Mutating a nanobody against a DUF2750 protein

The target is a DUF2750 domain-containing protein from Gammaproteobacteria.

Target sequence: MTNELSTDQRVALLVAPDAERLTYFVEKVKESKEVWSLSNEEGYVMVETDDGDCVMVWPDAEFAAQWAVDEWDDCEPVGIALEEFQSTWIPSLEKDEITLAVFPNIEDEGRLTSASELKVLLEG

Starting nanobody, numbered sequentially like the target: EVQLVESGGGLVQPGGSLTLSCAASGFTLILYSMAWYRQAPGKKRELVAGINHLGRTIYMDSVKGRFTISRDNAKNSVYLQMNSLRAEDTAVYYCAAKYVFFRPGEGDHLYWGQGTLVTVSS

Computed backbone of the complex, before any changes:
Amino acid sequence: MTNELSTDQRVALLVAPDAERLTYFVEKVKESKEVWSLSNEEGYVMVETDDGDCVMVWPDAEFAAQWAVDEWDDCEPVGIALEEFQSTWIPSLEKDEITLAVFPNIEDEGRLTSASELKVLLEG
Amino acid sequence: EVQLVESGGGLVQPGGSLTLSCAASGFTLILYSMAWYRQAPGKKRELVAGINHLGRTIYMDSVKGRFTISRDNAKNSVYLQMNSLRAEDTAVYYCAAKYVFFRPGEGDHLYWGQGTLVTVSS
């Protein structure tokens, strides 16, 4: 946890286009070495989309926590070490054809990115 | 192919100890919640202890303080340390795994091992 975003910076990211949020996510997780998702005691939540199931990921805990409301109010942000994410999550999601919704906001599900595509972005 | 293989069962006297192991192959335990169940002859299979993907544990009342579940992700294994064993603990013990990515409305899809017999007798 090296850089804290101001309130204004957080709002700017939330209203940014999904491509810019994806870019920020990749840069932030490579710096912090952490990927954030939402979980309850049953596991990490998958969301059904027209293109199949996806898992939501965020660049930090505070963004993820904003989603722990309504139907997800039993969930909490959970950090995953980047090395663990790359060695375990990516191969499993790739195998099961589960996509990632990267850095969603209240108006969309975020950039839907294949596990294969995100793998390349994180390695670049 | 998800596979779970239990070991460590055997015959033990009341008050004794055993360590059960569950080795996984074909998947990475980090992406699974793990549990030990047991089934005595003529009885339904019951949850003994669980450890979820966050490391949180649960235990049935009769084993609290005597049994400890743990996981070693580097060895892709889950363990059940059983102390102060009683005759009532006699059962076949099964390792079970549940994938952590869940879809609302999906039931419990558990992968099961073959079981290992624990016999506690004087």

Every structure here, and every gain, loss or tie, is a computational estimate rather than a measurement.

What does I30->L + L54->I + R56->W + F102->I do to the nanobody? Computed binding goes down, so the starting design remains the incumbent, the best so far. In CDR3, F102 lies against target N40 and E42 through V45, with backbone hydrogen bonds to target Y44 and M46. Isoleucine only grazes M46. The other mutations give up packing on target T88 and V78 and a salt bridge to E76, so the blame may be shared.

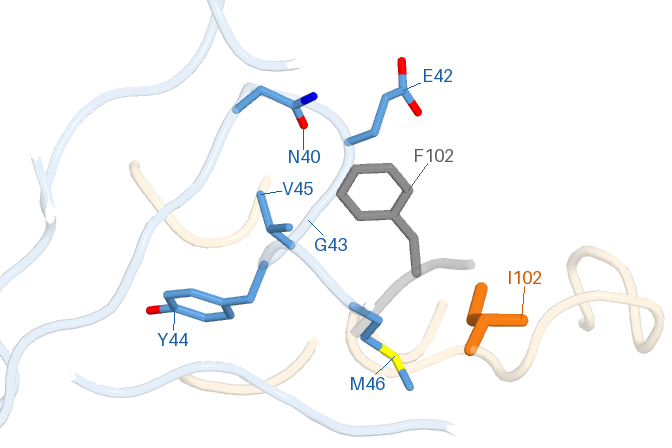
F102->I beside target N40 and E42 through M46, with the old side chain gray, the new one orange and target residues blue. The close-ups each come from a single predicted structure, whose polar contacts are dashed; only those that persist from model to model count as bonds in the text.

How does V100->A + G107->E fare in CDR3? The ranking is about level, and neither mutation is kept. Alanine loses valine's packing on target Y44 but retains the backbone hydrogen bond to it, which needs no large side chain. Binder position 107 has no stable contact either way.

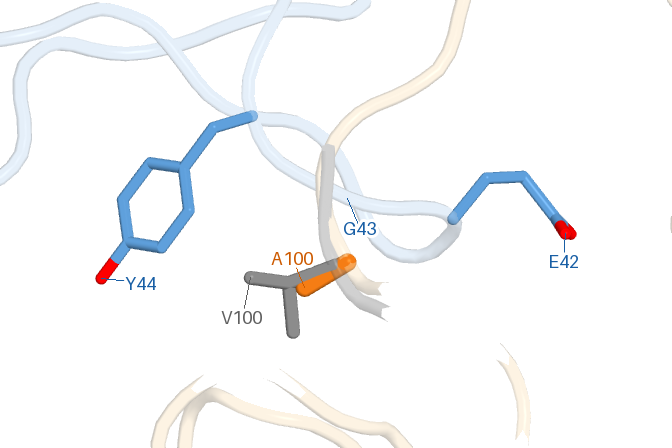
V100->A beside target E42, G43 and Y44.

What about I30->L + Y99->S? This pair ranks lower. In CDR1, leucine keeps isoleucine's contact with target E84 but misses T88. In CDR3, Y99 hydrogen-bonds to the target's helical residues S92 and D96, and serine, despite its hydroxyl, is probably too short to reach them.

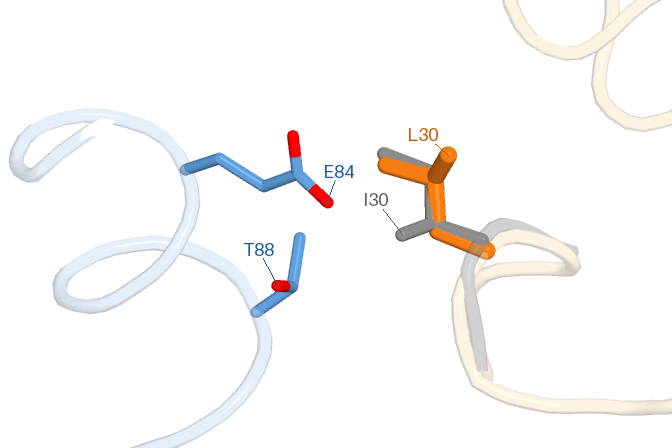
I30->L beside target E84 and T88.

What happens with V100->A + P104->Y? Computed binding goes up, making this the incumbent. Proline only brushes target M46 and W72, whereas tyrosine packs against V45, W72 and D74 and hydrogen-bonds to N40 and D74. A ring with a polar tip seems well suited to this mixed patch. Binder N52 also gains a hydrogen bond to target E41, and binder R103 reaches target V47 and E48. Tyrosine is the likelier contributor, since V100->A was part of a neutral pair, but it is not tested alone.

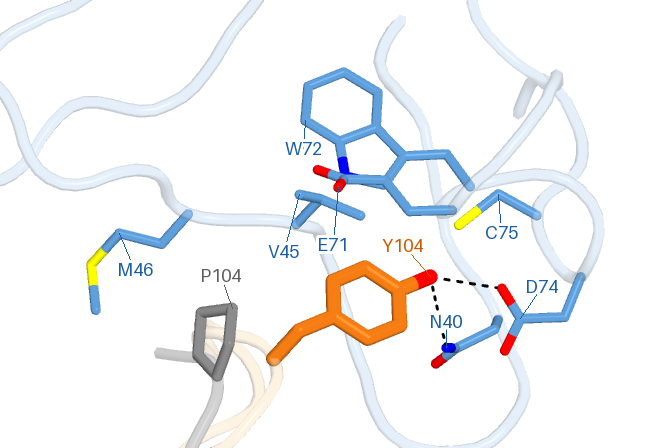
P104->Y among target N40, V45, M46, W72 and D74.

Does T28->P + H109->E make a difference? The predicted effect is positive, and both mutations carry forward. Proline rests on target T88 just as threonine does, and binder position 109 has no lasting contact before or after. The contacts do not explain the gain, though proline might stiffen CDR1 in a useful shape.

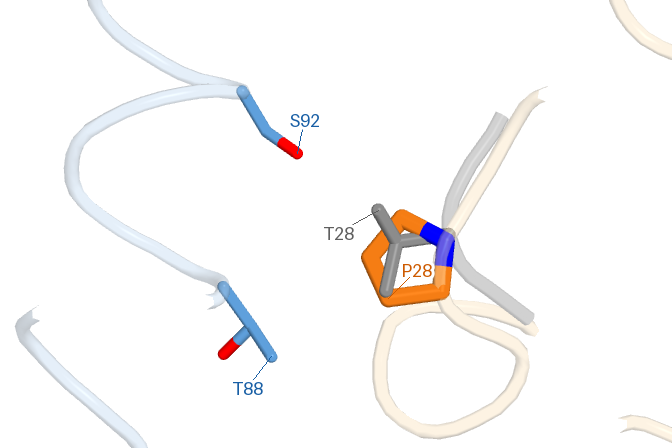
T28->P beside target T88 and S92.

Where does R56->S + Y99->S + A100->V + F102->Y land? It ranks below the incumbent. The serines remove CDR2's salt bridges to target E41 and E76 and CDR3's hydrogen bond to target D96. Binder Y102 keeps the backbone bonds but no longer packs against target N40 or Y44, while valine makes the same contacts as alanine. Weaker pairing with the target's acidic side chains is one plausible cause.

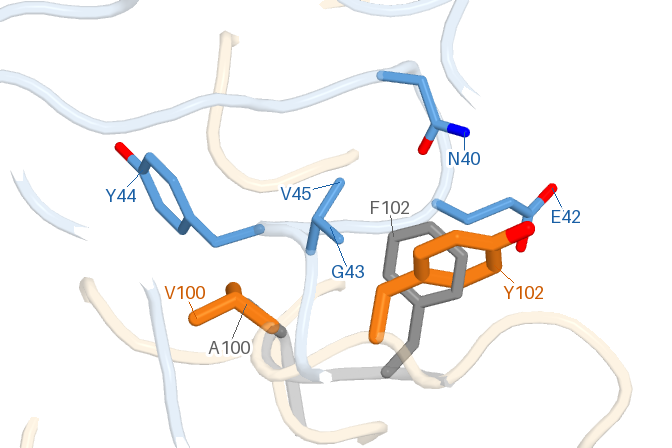
F102->Y + A100->V beside target N40 and E42 through V45.

What comes of H53->Y + R56->Y + K98->P + F102->Y? Computed binding falls sharply, and the variant cannot be placed reliably on the target. In the incumbent, H53 hydrogen-bonds to target S39, R56 pairs with target E41 and E76, and K98 pairs with target E42. This step removes those positive charges and puts a restrictive proline at the base of CDR3, but any structural explanation is a guess.

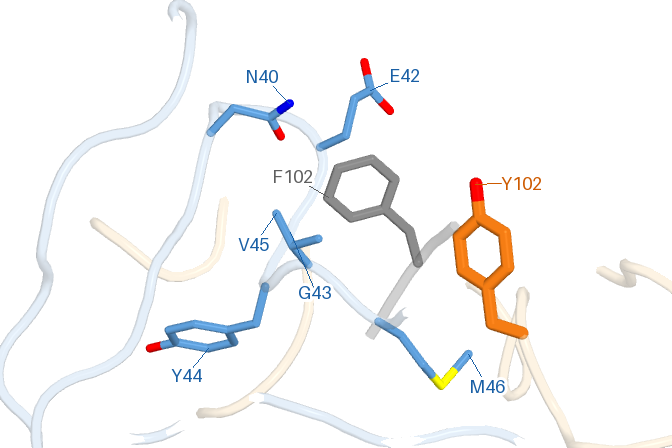
F102->Y near target N40 and E42 through M46, with the variant overlaid on the earlier design's pose.

How does the design respond to F101->K + R103->V? It ranks far lower, and the binder shifts position. F101 normally nestles among target Y44, M46, V55, W89 and L93, a hydrophobic cluster that lysine only skims, presumably because burying a charge there is costly. Valine touches target W72 but cannot replace arginine's salt bridges to E48 and D53.

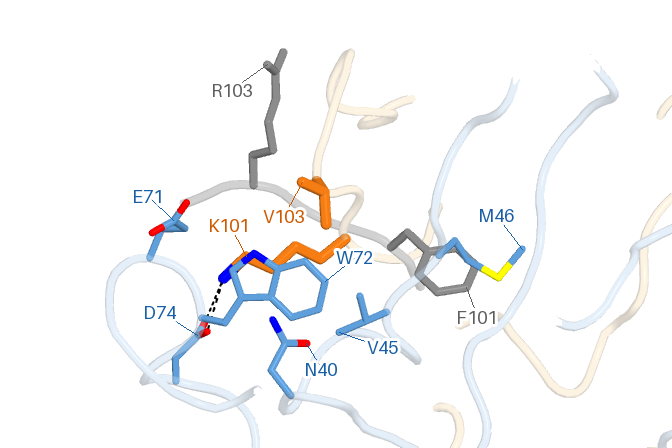
F101->K + R103->V near target V45, M46 and W72, with the old binder overlaid on the new pose.

And L31->N + F102->V? The predicted effect is strongly negative. In CDR1, asparagine trades leucine's packing on target T88 and W89 for hydrogen bonds to S92 and the T88 backbone. Valine preserves F102's backbone bonds, but its packing shrinks to target G43. The new polar contacts apparently cannot repay the lost nonpolar coverage.

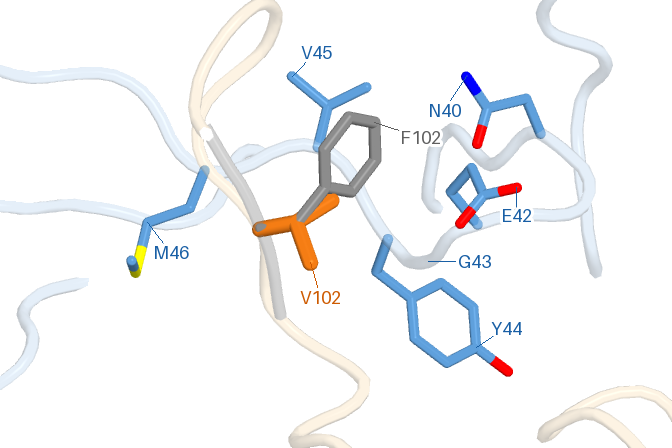
F102->V beside target N40 and E42 through M46.

What follows from L31->I + N52->Y + R56->K + Y104->F? The variant underperforms badly in silico. Phenylalanine lacks the hydroxyl for bonding to target N40 and D74, and its ring leaves V45 and W72 for E71. Binder I31 loses target T88, Y52 replaces a hydrogen bond to target E41 with packing, and K56 bridges to target E41 but not E76. Mostly conservative swaps can still erode an interface in several places.

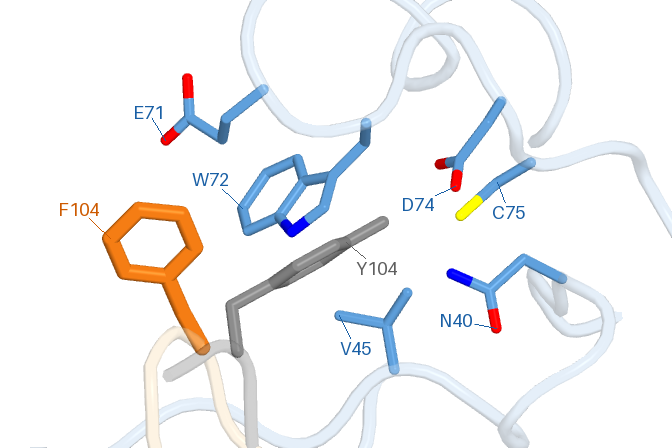
Y104->F among target N40, V45, E71, W72 and D74.

What is the effect of S33->D + A100->G? Computed binding drops steeply. Aspartate puts a negative charge in CDR1 close to target E41 and E42, where repulsion is likely. Consistent with that, binder K98 loses its salt bridge to E42 and binder N52 its bond to the E41 backbone. Glycine keeps the backbone bond to target Y44 but gives up packing and may loosen CDR3.

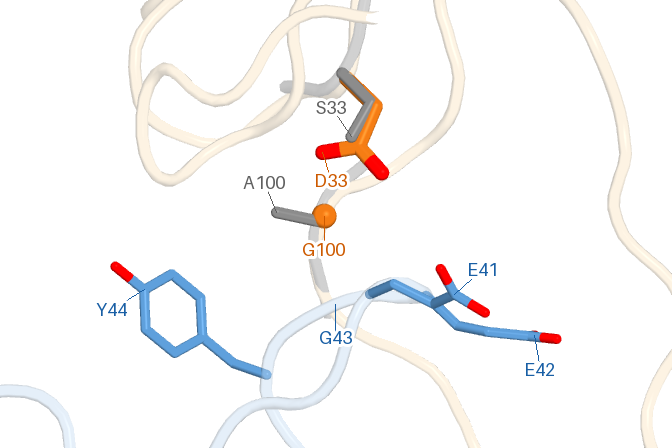
A100->G + S33->D beside target E41 through Y44.

How does F102->Y + Y104->R compare? It ranks lower, despite some appealing contacts. Binder Y102 adds a hydrogen bond to target N40, and R104 forms a salt bridge with target D74 while leaning on W72. However, position 102 stops packing against target Y44, and position 104 loses target V45 and N40. Close fit may matter more here than an extra charge pair.

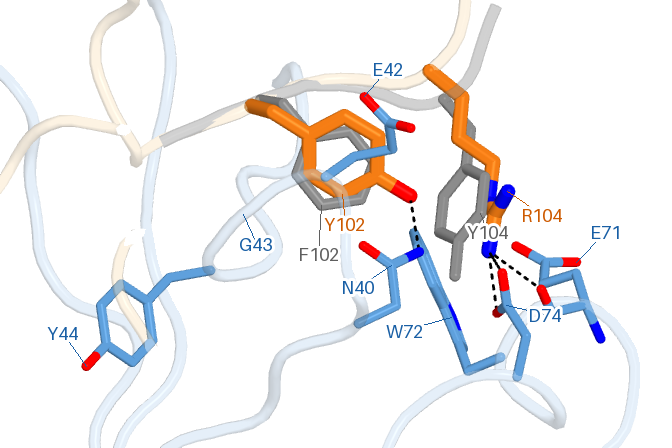
F102->Y + Y104->R near target N40, Y44, W72 and D74.

What does L29->I + I58->K + G107->E + D108->G bring? It outperforms the incumbent in silico, and all four mutations are kept. None of the new residues holds a stable contact with the target. Binder D108, though, sits near the like-charged target E42, so glycine may relieve repulsion. That remains an inference, since the mutations arrive together.

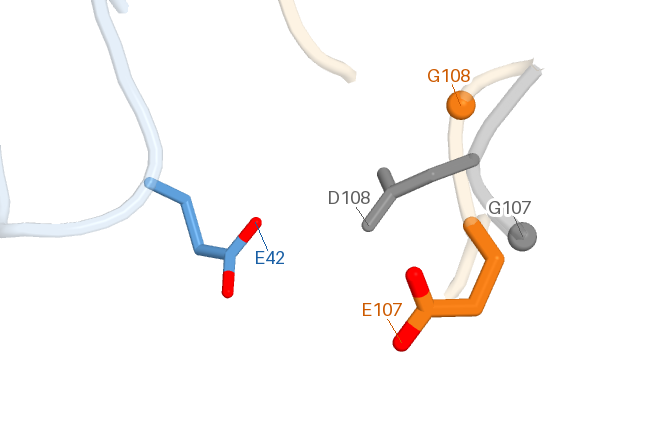
D108->G + G107->E shown with target E42.

Does I30->L + L54->D shift the ranking? Yes, the design ranks lower. Leucine retains both target E84 and T88 this time, so the visible losses are in CDR2. Aspartate abandons L54's hydrophobic contact with target V78, while binder N52 and R56 lose their polar links to target E41. An added carboxylate may be unwelcome near this acidic surface.

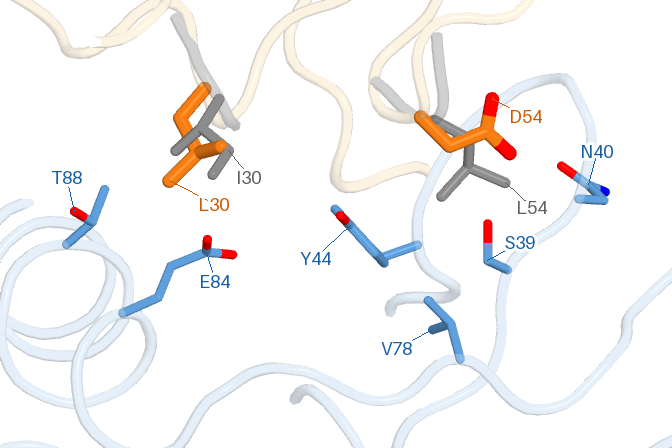
I30->L + L54->D near target S39, Y44, V78, E84 and T88.

What happens with P28->N + F101->Y? Computed binding goes down a long way, although both positions keep their packing partners. Binder Y99 stops packing against target D96 and binder Y104 loses its bond to target N40, but the contacts hardly explain so large a drop. The new hydroxyl may be poorly tolerated in the hydrophobic cluster, and losing proline may relax CDR1.

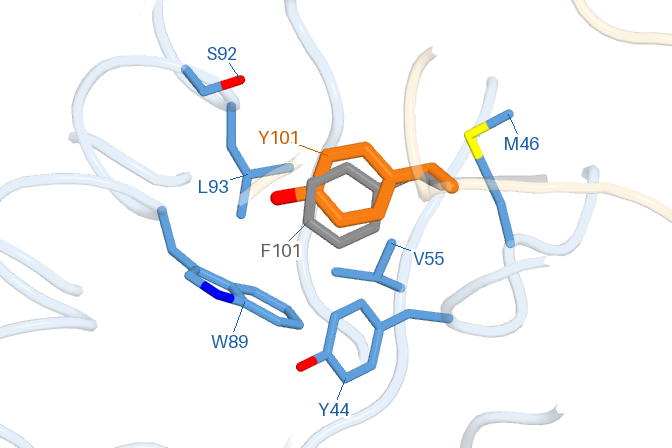
F101->Y among target Y44, M46, V55, W89, S92 and L93.

How about Y99->H + Y104->R? The predicted effect is negative. The shorter histidine scarcely reaches target D96 and loses the hydrogen bond. Arginine again pairs with target D74 and now bonds to the E71 backbone, but leaves N40 and V45. Either mutation could account for the decline.

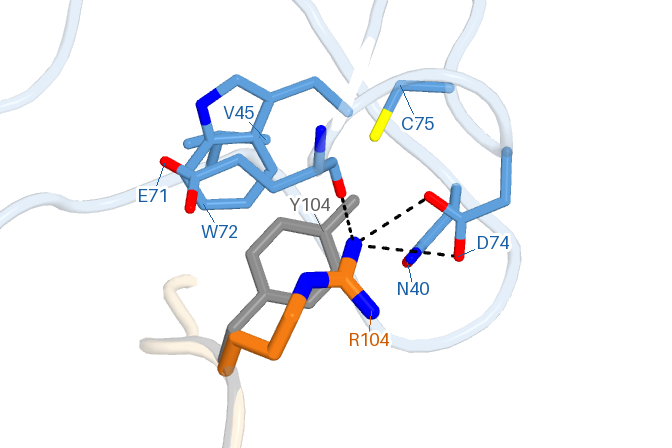
Y104->R among target N40, V45, E71, W72 and D74.

Where does P28->S + I30->L + N52->Q + F102->I rank? Far below the incumbent. Serine still touches target T88, but leucine does not, and the longer glutamine loses N52's hydrogen bonds to target E41. Isoleucine keeps the backbone pairing yet covers only target E42 and G43, suggesting again that a branched side chain is a poor substitute for F102's flat ring.

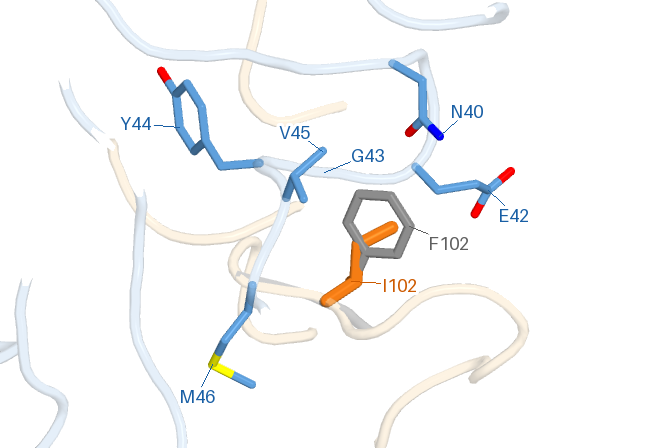
F102->I beside target N40 and E42 through M46.

What results from R56->G + K98->E + Y99->H + F102->Y? This step underperforms by a wide margin in silico. The salt bridges to target E41 and E42 vanish, along with the hydrogen bond to D96. Binder Y102 bonds to target N40 but loses V45. Removing one positive charge and reversing another probably suits the acidic loop poorly.

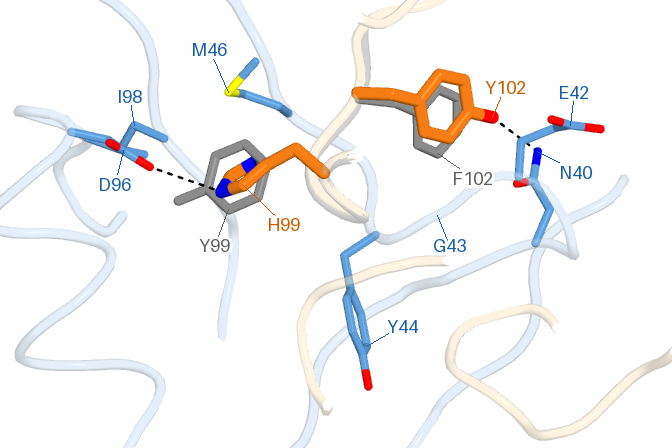
F102->Y + Y99->H near target N40, Y44, M46, D96 and I98.

The best design overall is the remaining incumbent: EVQLVESGGGLVQPGGSLTLSCAASGFPIILYSMAWYRQAPGKKRELVAGINHLGRTKYMDSVKGRFTISRDNAKNSVYLQMNSLRAEDTAVYYCAAKYAFFRYGEEGELYWGQGTLVTVSS

It carries T28->P + L29->I + I58->K + V100->A + P104->Y + G107->E + D108->G + H109->E, ranks far higher than the start and has a confidently predicted interface.

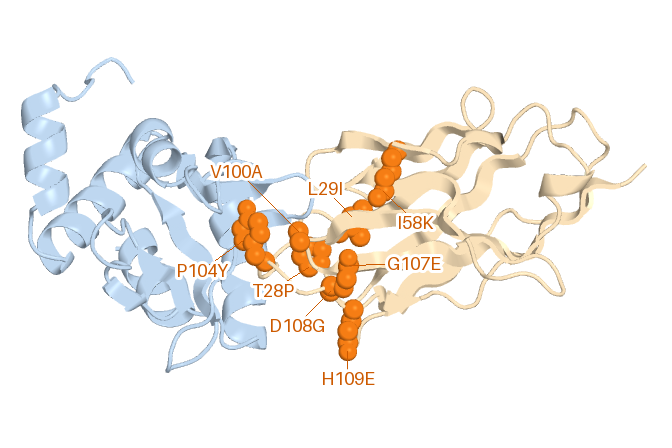
The whole final complex, with the target pale blue, the binder pale orange and side chains that differ from the start as orange spheres.

The predictions favor a binder whose CDR3 pairs backbone to backbone with target Y44 and M46 through positions 100 and 102, with aromatic side chains alongside. Alanine suffices at 100. F101 fills the hydrophobic cluster around target W89, F102 covers the stretch from target N40 to V45, and Y104 offers both a ring and a hydroxyl to the patch around target W72 and D74. On the flanks, Y99 reaches target D96, while nonpolar P28, I30 and L31 rest on the target helix around T88, and L54 covers target V78.

They also favor partners for the target's acidic residues: binder N52 and R56 for target E41, binder K98 for target E42, and binder R103 for target D53. Because mutations come in groups, individual effects are inferred, but the pattern argues against acidic side chains at binder positions 33, 54, 98 and 108, polar groups at 101, shorter residues at 99, and replacing F102 or Y104, even with a close aromatic relative.